# Reshaping a nanobody against phage tail assembly chaperone G

The target is phage tail assembly chaperone G from Staphylococcaceae, or possibly one domain of it. The site takes in parts of its helices, the adjoining loops and the end of the chain. All structures and outcomes here are computed, and none comes from a binding experiment.

Target sequence: MSKSITLTNQNGEQKRYHRNNIKGRQAKKGVRLSLRISALSQSTRPEDIEKVEDYLDQAEEFIVKDLYGNQFTMDEFLDGIDGNNYLEFLMLQLTGSDEDAGKGL

Starting nanobody: EVQLVESGGGLVQTGDSLRLSCAASGSLHNVLNSAWFRQAPGKQRELVARVGLMGLTTYADFAKVRFTISRDTAKQTVYLQMSSLRPEDTAVYYCAVFTLDRDYWGQGTQVTVSS

This is the structural model for those sequences.
Amino acid sequence: MSKSITLTNQNGEQKRYHRNNIKGRQAKKGVRLSLRISALSQSTRPEDIEKVEDYLDQAEEFIVKDLYGNQFTMDEFLDGIDGNNYLEFLMLQLTGSDEDAGKGL
Amino acid sequence: EVQLVESGGGLVQTGDSLRLSCAASGSLHNVLNSAWFRQAPGKQRELVARVGLMGLTTYADFAKVRFTISRDTAKQTVYLQMSSLRPEDTAVYYCAVFTLDRDYWGQGTQVTVSS
Repeated sequence: MSKSITLTNQNGEQKRYHRNNIKGRQAKKGVRLSLRISALSQSTRPEDIEKVEDYLDQAEEFIVKDLYGNQFTMDEFLDGIDGNNYLEFLMLQLTGSDEDAGKGL
Repeated sequence: EVQLVESGGGLVQTGDSLRLSCAASGSLHNVLNSAWFRQAPGKQRELVARVGLMGLTTYADFAKVRFTISRDTAKQTVYLQMSSLRPEDTAVYYCAVFTLDRDYWGQGTQVTVSS
């Protein structure tokens, strides 16, 4: 899956970054992270909530480092995406799905 | 302030079907899952069904065959289709939405199943 991401800097300017086609190893890890986040997100146990936060951190690192090859820093990523769409951005990058992750009910 | 509003409850007879609806009054962001819970008099609140990321669903054992959770993201509405209702399904049914920031709960809708 050929993917891109658009980040907004502190001046409101948008930059679009591209990544190469996903190899099988990257696709497998992206799917694994998305499944772990999805499964843990259905629990209300405090320890599972902490694990979901841990997996969100791992997903962020995977996107910045492995998928996009450090074309932008972690801070540029986290500060450049819309917080209201954070979960949607994350899940789309992990799976390439058009699903409305994190939207509505 | 976003509110969840349940509807569709009522008094029905054993064997009947009901469809519960839960609509959000405004935009919800970063939703992890939406769920239906129920609480019968004198009992603890229990999960009925949950739908979350990538459409993943989870059902309590009593609900697996007879109930179906679904959602309409365009309408910001989640549904619980209940069939083959039994007196033990009598309870207040609550809608809940869990997000990265906070949890939302509806006021509940009464379902009463007579013999």

Numbering runs sequentially along each chain rather than following an antibody scheme. Residues belong to the nanobody unless marked as the target's. Each variant is built on, and compared with, the best design so far, called the working design.

## Variant 1

The replacements p.Leu28Gly + p.Asn30Gly + p.Leu32Lys all fall in CDR1. Leu28 rests on target Leu105, Leu32 rests on target Ser41, and Asn30 hydrogen-bonds to the backbone of target Gly83, Leu87 and Gly102.

The variant ranks far lower, with no reliable placement on the target. The glycines probably cost packing and loosen the loop, while lysine puts a charge where leucine was packed.

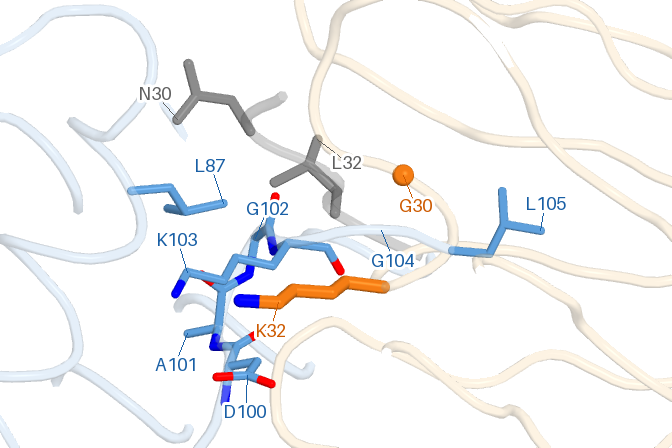
Replacements p.Asn30Gly + p.Leu32Lys laid onto the earlier pose near target Leu87 and Gly102, with old side chains gray, new ones orange and target residues blue. Each close-up shows one of several predicted models, with close polar atoms joined by dashes; the text goes by what most predictions agree on, which may be fewer bonds.

## Variant 2

In p.Asn33His + p.Arg50Thr + p.Leu56Thr, every old residue contacts target Gln42. Asn33 of CDR1 also bonds to the backbone of target Ser41, and Leu56 of CDR2 leans on target Ser38.

This is a better predicted binder and becomes the working design. His33 preserves the asparagine's contacts, Thr50 hydrogen-bonds to target Gln42, and Thr56 keeps a backbone bond to it, although Thr58 loses its own. Compact polar groups may suit the glutamine's surroundings, but no single replacement can be credited.

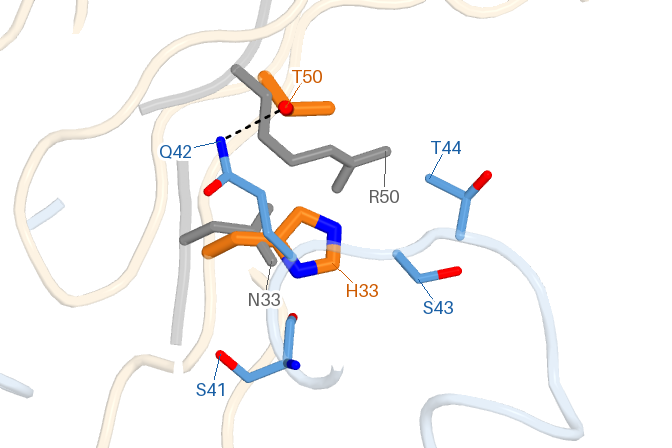
Replacements p.Asn33His + p.Arg50Thr beside target Ser41 through Thr44.

## Variant 3

His29 in CDR1 lies against target Asn84, and Leu100 in CDR3 against target Tyr86 and Leu87. With p.His29Asn + p.Leu100Ile, the design ranks lower.

Both new residues keep the same partners, so the contacts leave the drop unexplained.

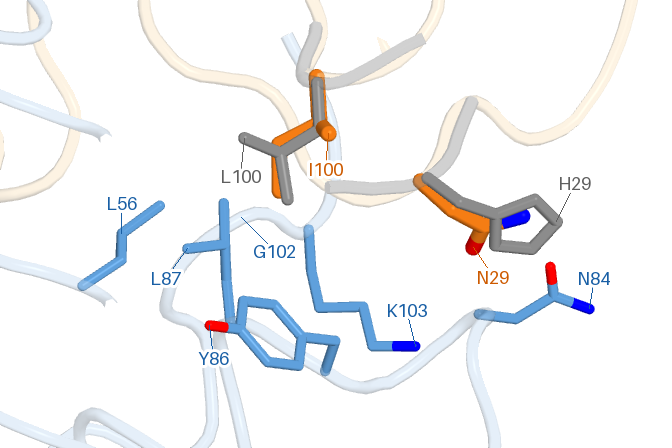
Replacements p.His29Asn + p.Leu100Ile with target Asn84, Tyr86 and Leu87.

## Variant 4

The pair p.Ser34Phe + p.Val51Ile alters a CDR1 serine bonded to the backbone of target Leu105, and a CDR2 valine that only grazes the target.

It is predicted to be harmful. Phe34 finds no lasting partner, and Ile51 stays peripheral. Leu28 leaves target Leu105, while Asn30 and Val31 lose their backbone bonds to target Gly102, suggesting that added bulk disturbs CDR1's hold on the target's tail.

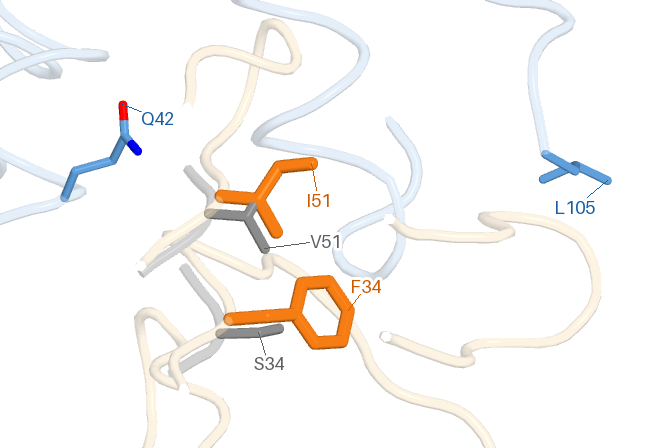
Replacements p.Ser34Phe + p.Val51Ile near target Gln42 and Leu105.

## Variant 5

Next, p.Val31Thr + p.Leu100Ser puts hydroxyls at two greasy positions. Val31 packs against target Gly102 and pairs with its backbone, while Leu100 covers target Tyr86 and Leu87.

The result is a far poorer predicted binder with no dependable pose. Losing nonpolar cover at either spot could be responsible.

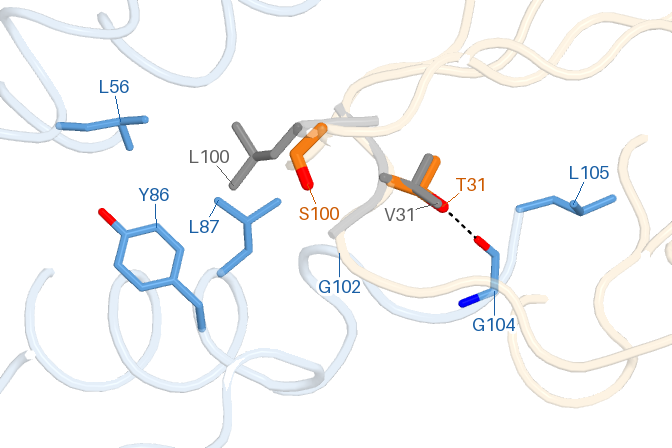
Replacements p.Val31Thr + p.Leu100Ser with target Tyr86, Leu87 and Gly102.

## Variant 6

The single replacement p.Phe98His changes a CDR3 residue that has no persistent contact with the target. It is predicted to be helpful and is carried forward.

His98 makes no lasting contact in this model either. However, His33 and framework Phe37 now reach target Thr44, and Thr58 meets target Gln42, while Leu53 leaves target Ser38. The benefit looks indirect, perhaps because a smaller, more polar ring lets the nanobody settle against that target loop.

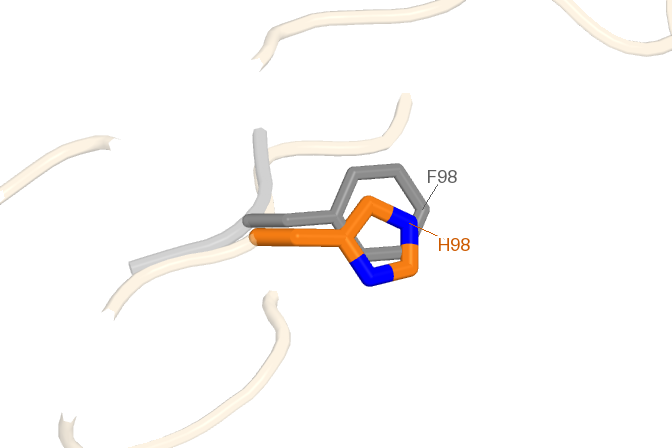
Replacement p.Phe98His, with no target residue close enough to be drawn.

## Variant 7

Larger side chains arrive with p.Asn30Arg + p.Ser34Arg + p.Leu100Phe. Asn30 bonds to the backbone of target Gly83 and Leu87, Ser34 skims target Leu105, and Leu100 now lies on target Leu56 and Tyr86.

The design ranks far lower and cannot be placed with confidence. Arginine is probably too long to reproduce Asn30's close backbone bonds, though crowding at the other positions may contribute.

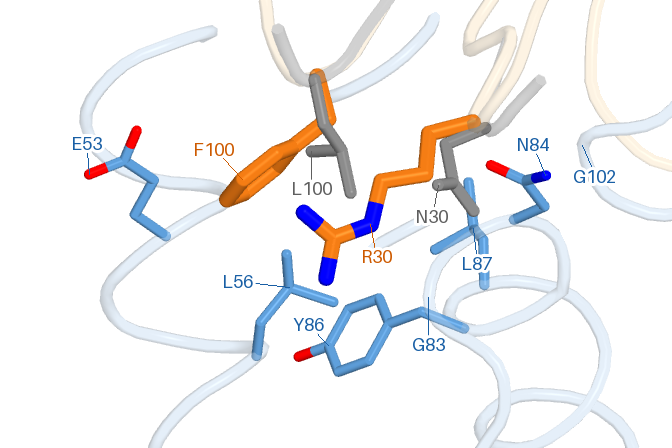
Replacements p.Asn30Arg + p.Leu100Phe laid onto the earlier pose near target Leu56, Gly83, Tyr86 and Leu87.

## Variant 8

Before p.Leu32Phe + p.Thr50Ser + p.Leu100Ile, Leu32 sits against target Ser41 and Ile49, Thr50 bonds to target Gln42, and Leu100 touches target Leu56 and Tyr86.

The combination is predicted to be very harmful. Phe32 trades target Ile49 for Val52, Leu56 and Leu87; Ser50 keeps its bond; Ile100 retains only target Tyr86. His33 and Phe37 come off target Thr44, so the ring may be wedging between the helices at that loop's expense.

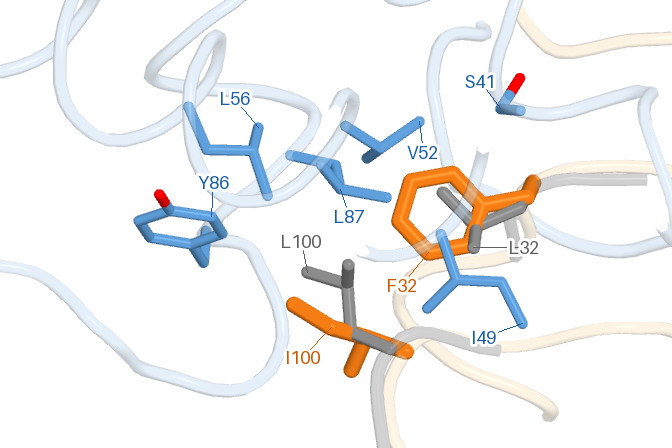
Replacements p.Leu32Phe + p.Leu100Ile among target Ile49, Val52, Leu56, Tyr86 and Leu87.

## Variant 9

The set p.His29Leu + p.Thr50His + p.Thr57His replaces the histidine on target Asn84, the threonine bonded to target Gln42, and a CDR2 threonine at that glutamine's fringe.

This is a much poorer predicted binder, lacking a credible pose. The new rings may crowd target Gln42, but the role of Leu29 cannot be separated out.

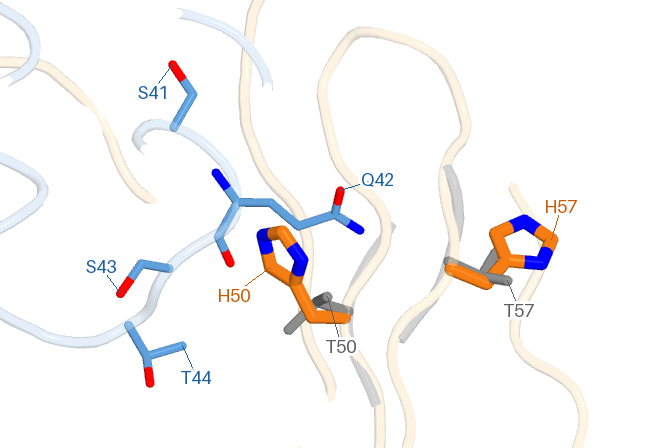
Replacements p.Thr50His + p.Thr57His laid onto the earlier pose beside target Ser41 through Thr44.

## Variant 10

In p.His29Tyr + p.Asp103Ala, the histidine rests on target Asn84, whereas the CDR3 aspartate has no regular partner. The variant ranks higher and takes over as the working design.

Tyr29 stays on target Asn84, and Ala103 remains clear of the target. Val31 and framework Gln76 gain target Gly104, and framework Thr73 gains target Lys103, although Leu100 leaves target Leu56. A better-seated target tail may explain the gain, and either replacement could be behind it.

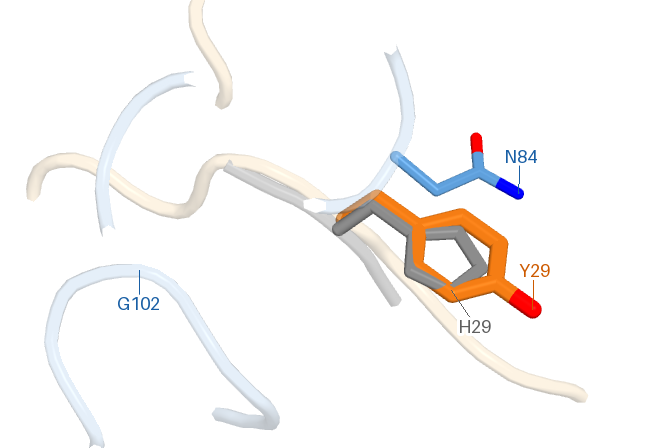
Replacement p.His29Tyr near target Asn84 and Gly102.

## Variant 11

With p.His33Ala + p.Ser34Ala + p.Thr50Arg, position 50 regains its starting residue. His33 bonds to the backbone of target Ser41 and Ser43 and packs against target Gln42 and Thr44. Ser34 bonds to target Leu105, and Thr50 to target Gln42.

The design ranks far lower. Arg50 bonds to the backbone of target Gln42, but both alanines hardly reach the target, and Phe37 loses target Thr44. Removing the histidine's grip on this loop is a plausible cause.

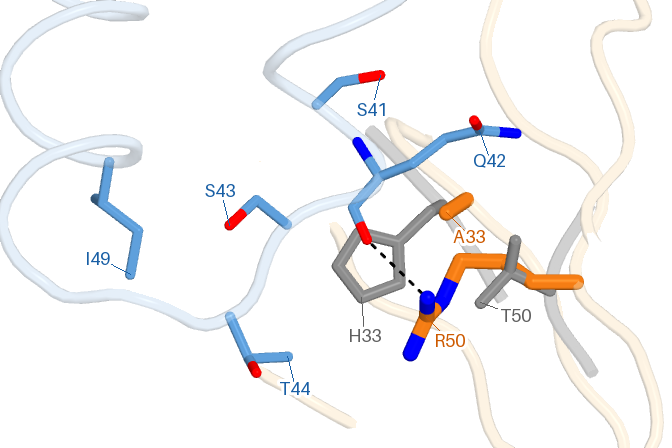
Replacements p.His33Ala + p.Thr50Arg with target Ser41 through Thr44 and Ile49.

## Variant 12

The replacements p.Tyr29Ser + p.Ser34Ala + p.Thr58Asp affect residues touching target Asn84, Leu105 and Gln42, respectively. Together they are predicted to be harmless, with no clear gain, and the working design stands.

Ser29 still meets target Asn84, Ala34 gives up the hydrogen bond, and Asp58 only brushes target Gln42. Apparently neither the ring at 29 nor the hydroxyl at 34 is essential, which points to positions 33 and 50 in the previous variant.

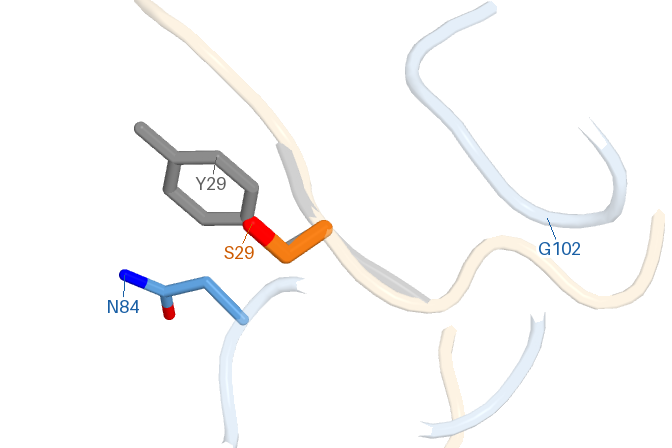
Replacement p.Tyr29Ser near target Asn84 and Gly102.

## Variant 13

Ala35 in CDR1 just reaches target Thr44, and Val97 in CDR3 packs against target Leu105. Enlarging both, through p.Ala35His + p.Val97Ile, gives a far poorer predicted binder.

No convincing pose emerges. There may be little spare room beside the target's loop or around its terminal leucine.

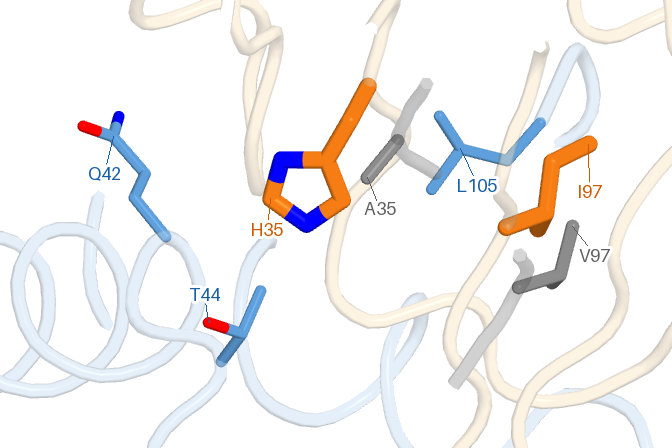
Replacements p.Ala35His + p.Val97Ile with target Gln42, Thr44 and Leu105.

## Variant 14

Both parts of p.Thr50Glu + p.Leu53Val lie in CDR2, where Thr50 bonds to target Gln42 and Leu53 nestles against target Leu87, Met91 and Ala101.

The pair is predicted to be strongly harmful. Glu50 touches target Gln42 without bonding, and Val53 contacts target Ser38 instead of the nonpolar patch. Valine seems too short for that patch, and the lost bond may add to the cost.

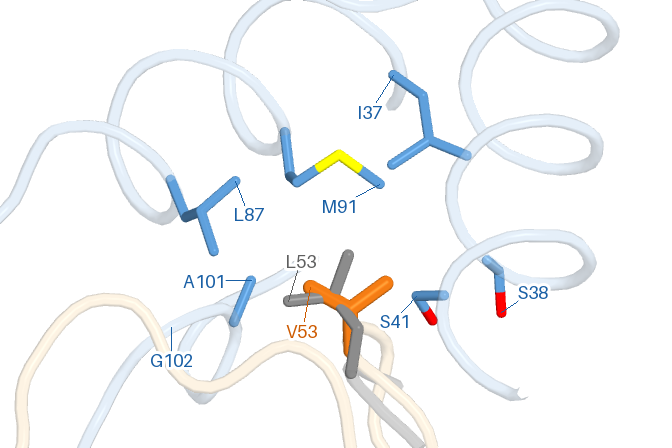
Replacement p.Leu53Val with target Ser38, Leu87, Met91 and Ala101.

## Variant 15

The pair p.Asn30Leu + p.Leu53Trp changes the same leucine, along with the asparagine now bonded to the backbone of target Gly83, Tyr86 and Leu87.

It ranks far lower, and its placement is uncertain. Leucine matches asparagine in size but has no side-chain hydrogen bonds to offer, and tryptophan may overfill the patch at target Leu87 and Met91.

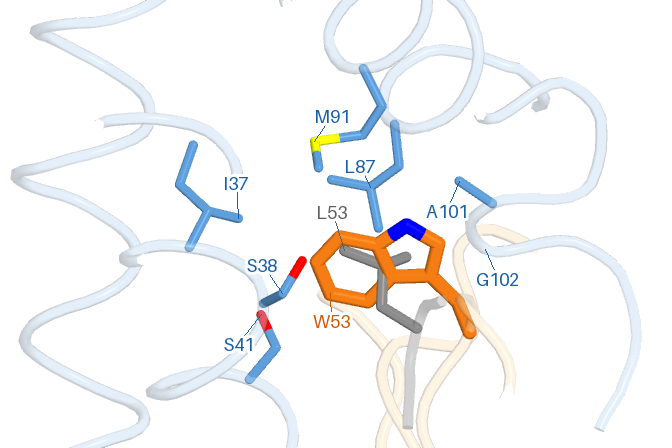
Replacement p.Leu53Trp laid onto the earlier pose near target Leu87, Met91 and Ala101.

## Variant 16

In p.Tyr29Phe + p.Leu32Phe, the outgoing tyrosine lies on target Asn84 and the leucine on target Ser41 and Ile49. The variant is a much poorer predicted binder.

Phe29 keeps its partner. Phe32 again leaves target Ile49, reaching Val52 and Leu87, and His33 loses its bond to target Ser43. Since even serine is tolerated at 29, and variant 8 shares Phe32, that ring is the likelier cause.

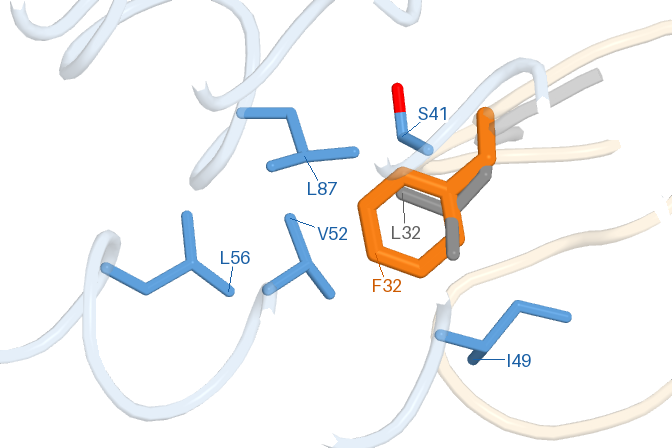
Replacement p.Leu32Phe among target Ser41, Ile49, Val52 and Leu87.

## Variant 17

On its own, p.Leu100Arg puts a charge in place of the leucine on target Tyr86 and Leu87. The design ranks about the same, and the replacement is not kept.

Arg100 packs against target Glu53, Leu56 and Tyr86 and forms a salt bridge with the glutamate. Its long stem probably substitutes for leucine, while the cost of shedding water may offset the charge pairing.

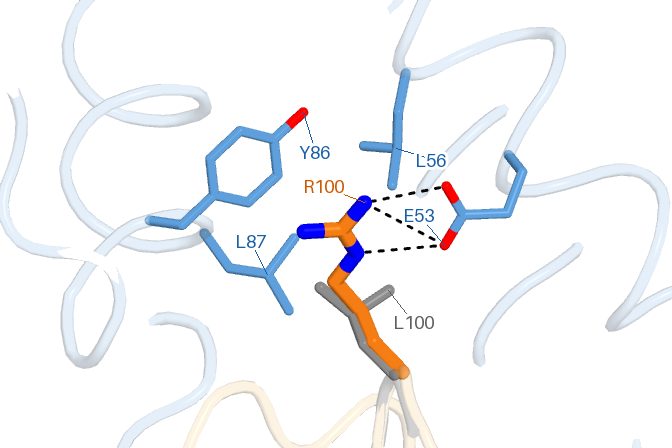
Replacement p.Leu100Arg with target Glu53, Leu56, Tyr86 and Leu87.

## Variant 18

Two histidines change in p.His33Ser + p.His98Leu. His33 spans target Ser41 through Thr44, and His98 by now touches target Ile49.

The change is predicted to be very harmful. Ser33 retains only the bond to target Ser43. Leu98 spreads across target Thr44, Arg45, Pro46 and Ile49, yet Val31 loses its packing on target Gly102 and Leu32 leaves target Ile49. The new packing seems not to compensate for a weakened CDR1.

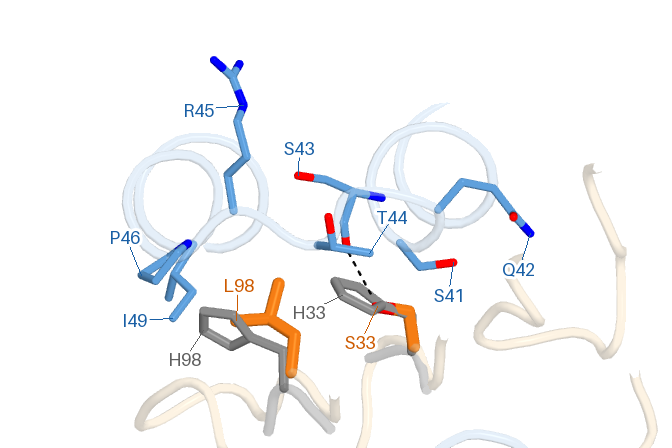
Replacements p.His33Ser + p.His98Leu along target Ser41 through Pro46 and Ile49.

## Variant 19

The set p.Tyr29Trp + p.Gly52Glu + p.Thr57Ala involves the tyrosine on target Asn84 and two CDR2 residues at the edge of target Gln42. It ranks far lower.

Trp29 adds target Lys103, Ala57 remains marginal, and Glu52 bonds to target Ser38 while pressing on target Ser41 and Gln42. His33 loses its packing on that glutamine, so a side chain at 52 may intrude, although the tryptophan could also be responsible.

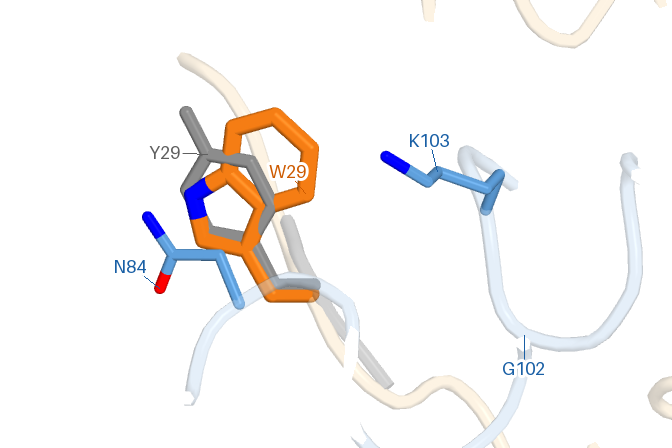
Replacement p.Tyr29Trp with target Asn84, Gly102 and Lys103.

## What the target wants

The best design overall is variant 10, carrying p.His29Tyr + p.Asn33His + p.Arg50Thr + p.Leu56Thr + p.Phe98His + p.Asp103Ala. It ranks far higher than the start, and its interface is predicted with confidence.

Final nanobody: EVQLVESGGGLVQTGDSLRLSCAASGSLYNVLHSAWFRQAPGKQRELVATVGLMGTTTYADFAKVRFTISRDTAKQTVYLQMSSLRPEDTAVYYCAVHTLDRAYWGQGTQVTVSS

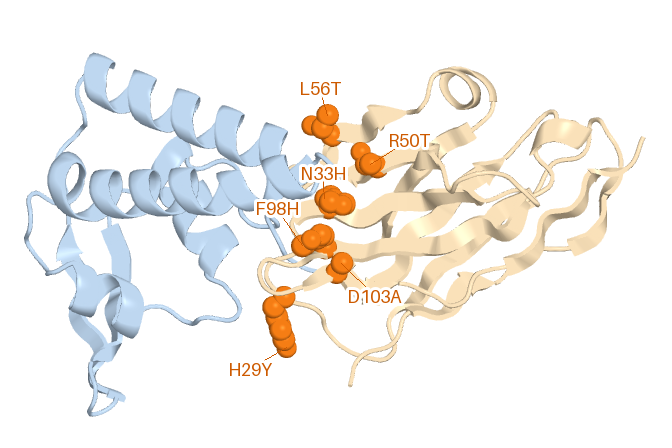
The whole final complex, with the target pale blue, the nanobody pale orange and side chains that differ from the start as orange spheres.

The predictions favor an interface centered on CDR1, though most positions are tested only in combination. Asn30 supplies a short amide for the target backbone at Gly83, Tyr86 and Leu87. His33 provides both hydrogen bonds and packing along target Ser41 through Thr44, supported by small polar Thr50 and Thr56 at target Gln42. At 98, histidine is preferred to phenylalanine.

The nonpolar contacts appear to need moderate aliphatic side chains: Leu32 against target Ile49, Leu53 on target Leu87 and Met91, and Val31, Leu28 and Val97 along the target's tail. Leu100 covers target Tyr86, where arginine does about as well. Positions 29, 34 and 58 have some latitude.

The models argue against an aromatic at 32, losing the amide at 30, shortening 33, resizing 53, and adding bulk at 34, 35 or 52. New contacts that displace existing ones around the target's Gln42 loop and tail are best avoided.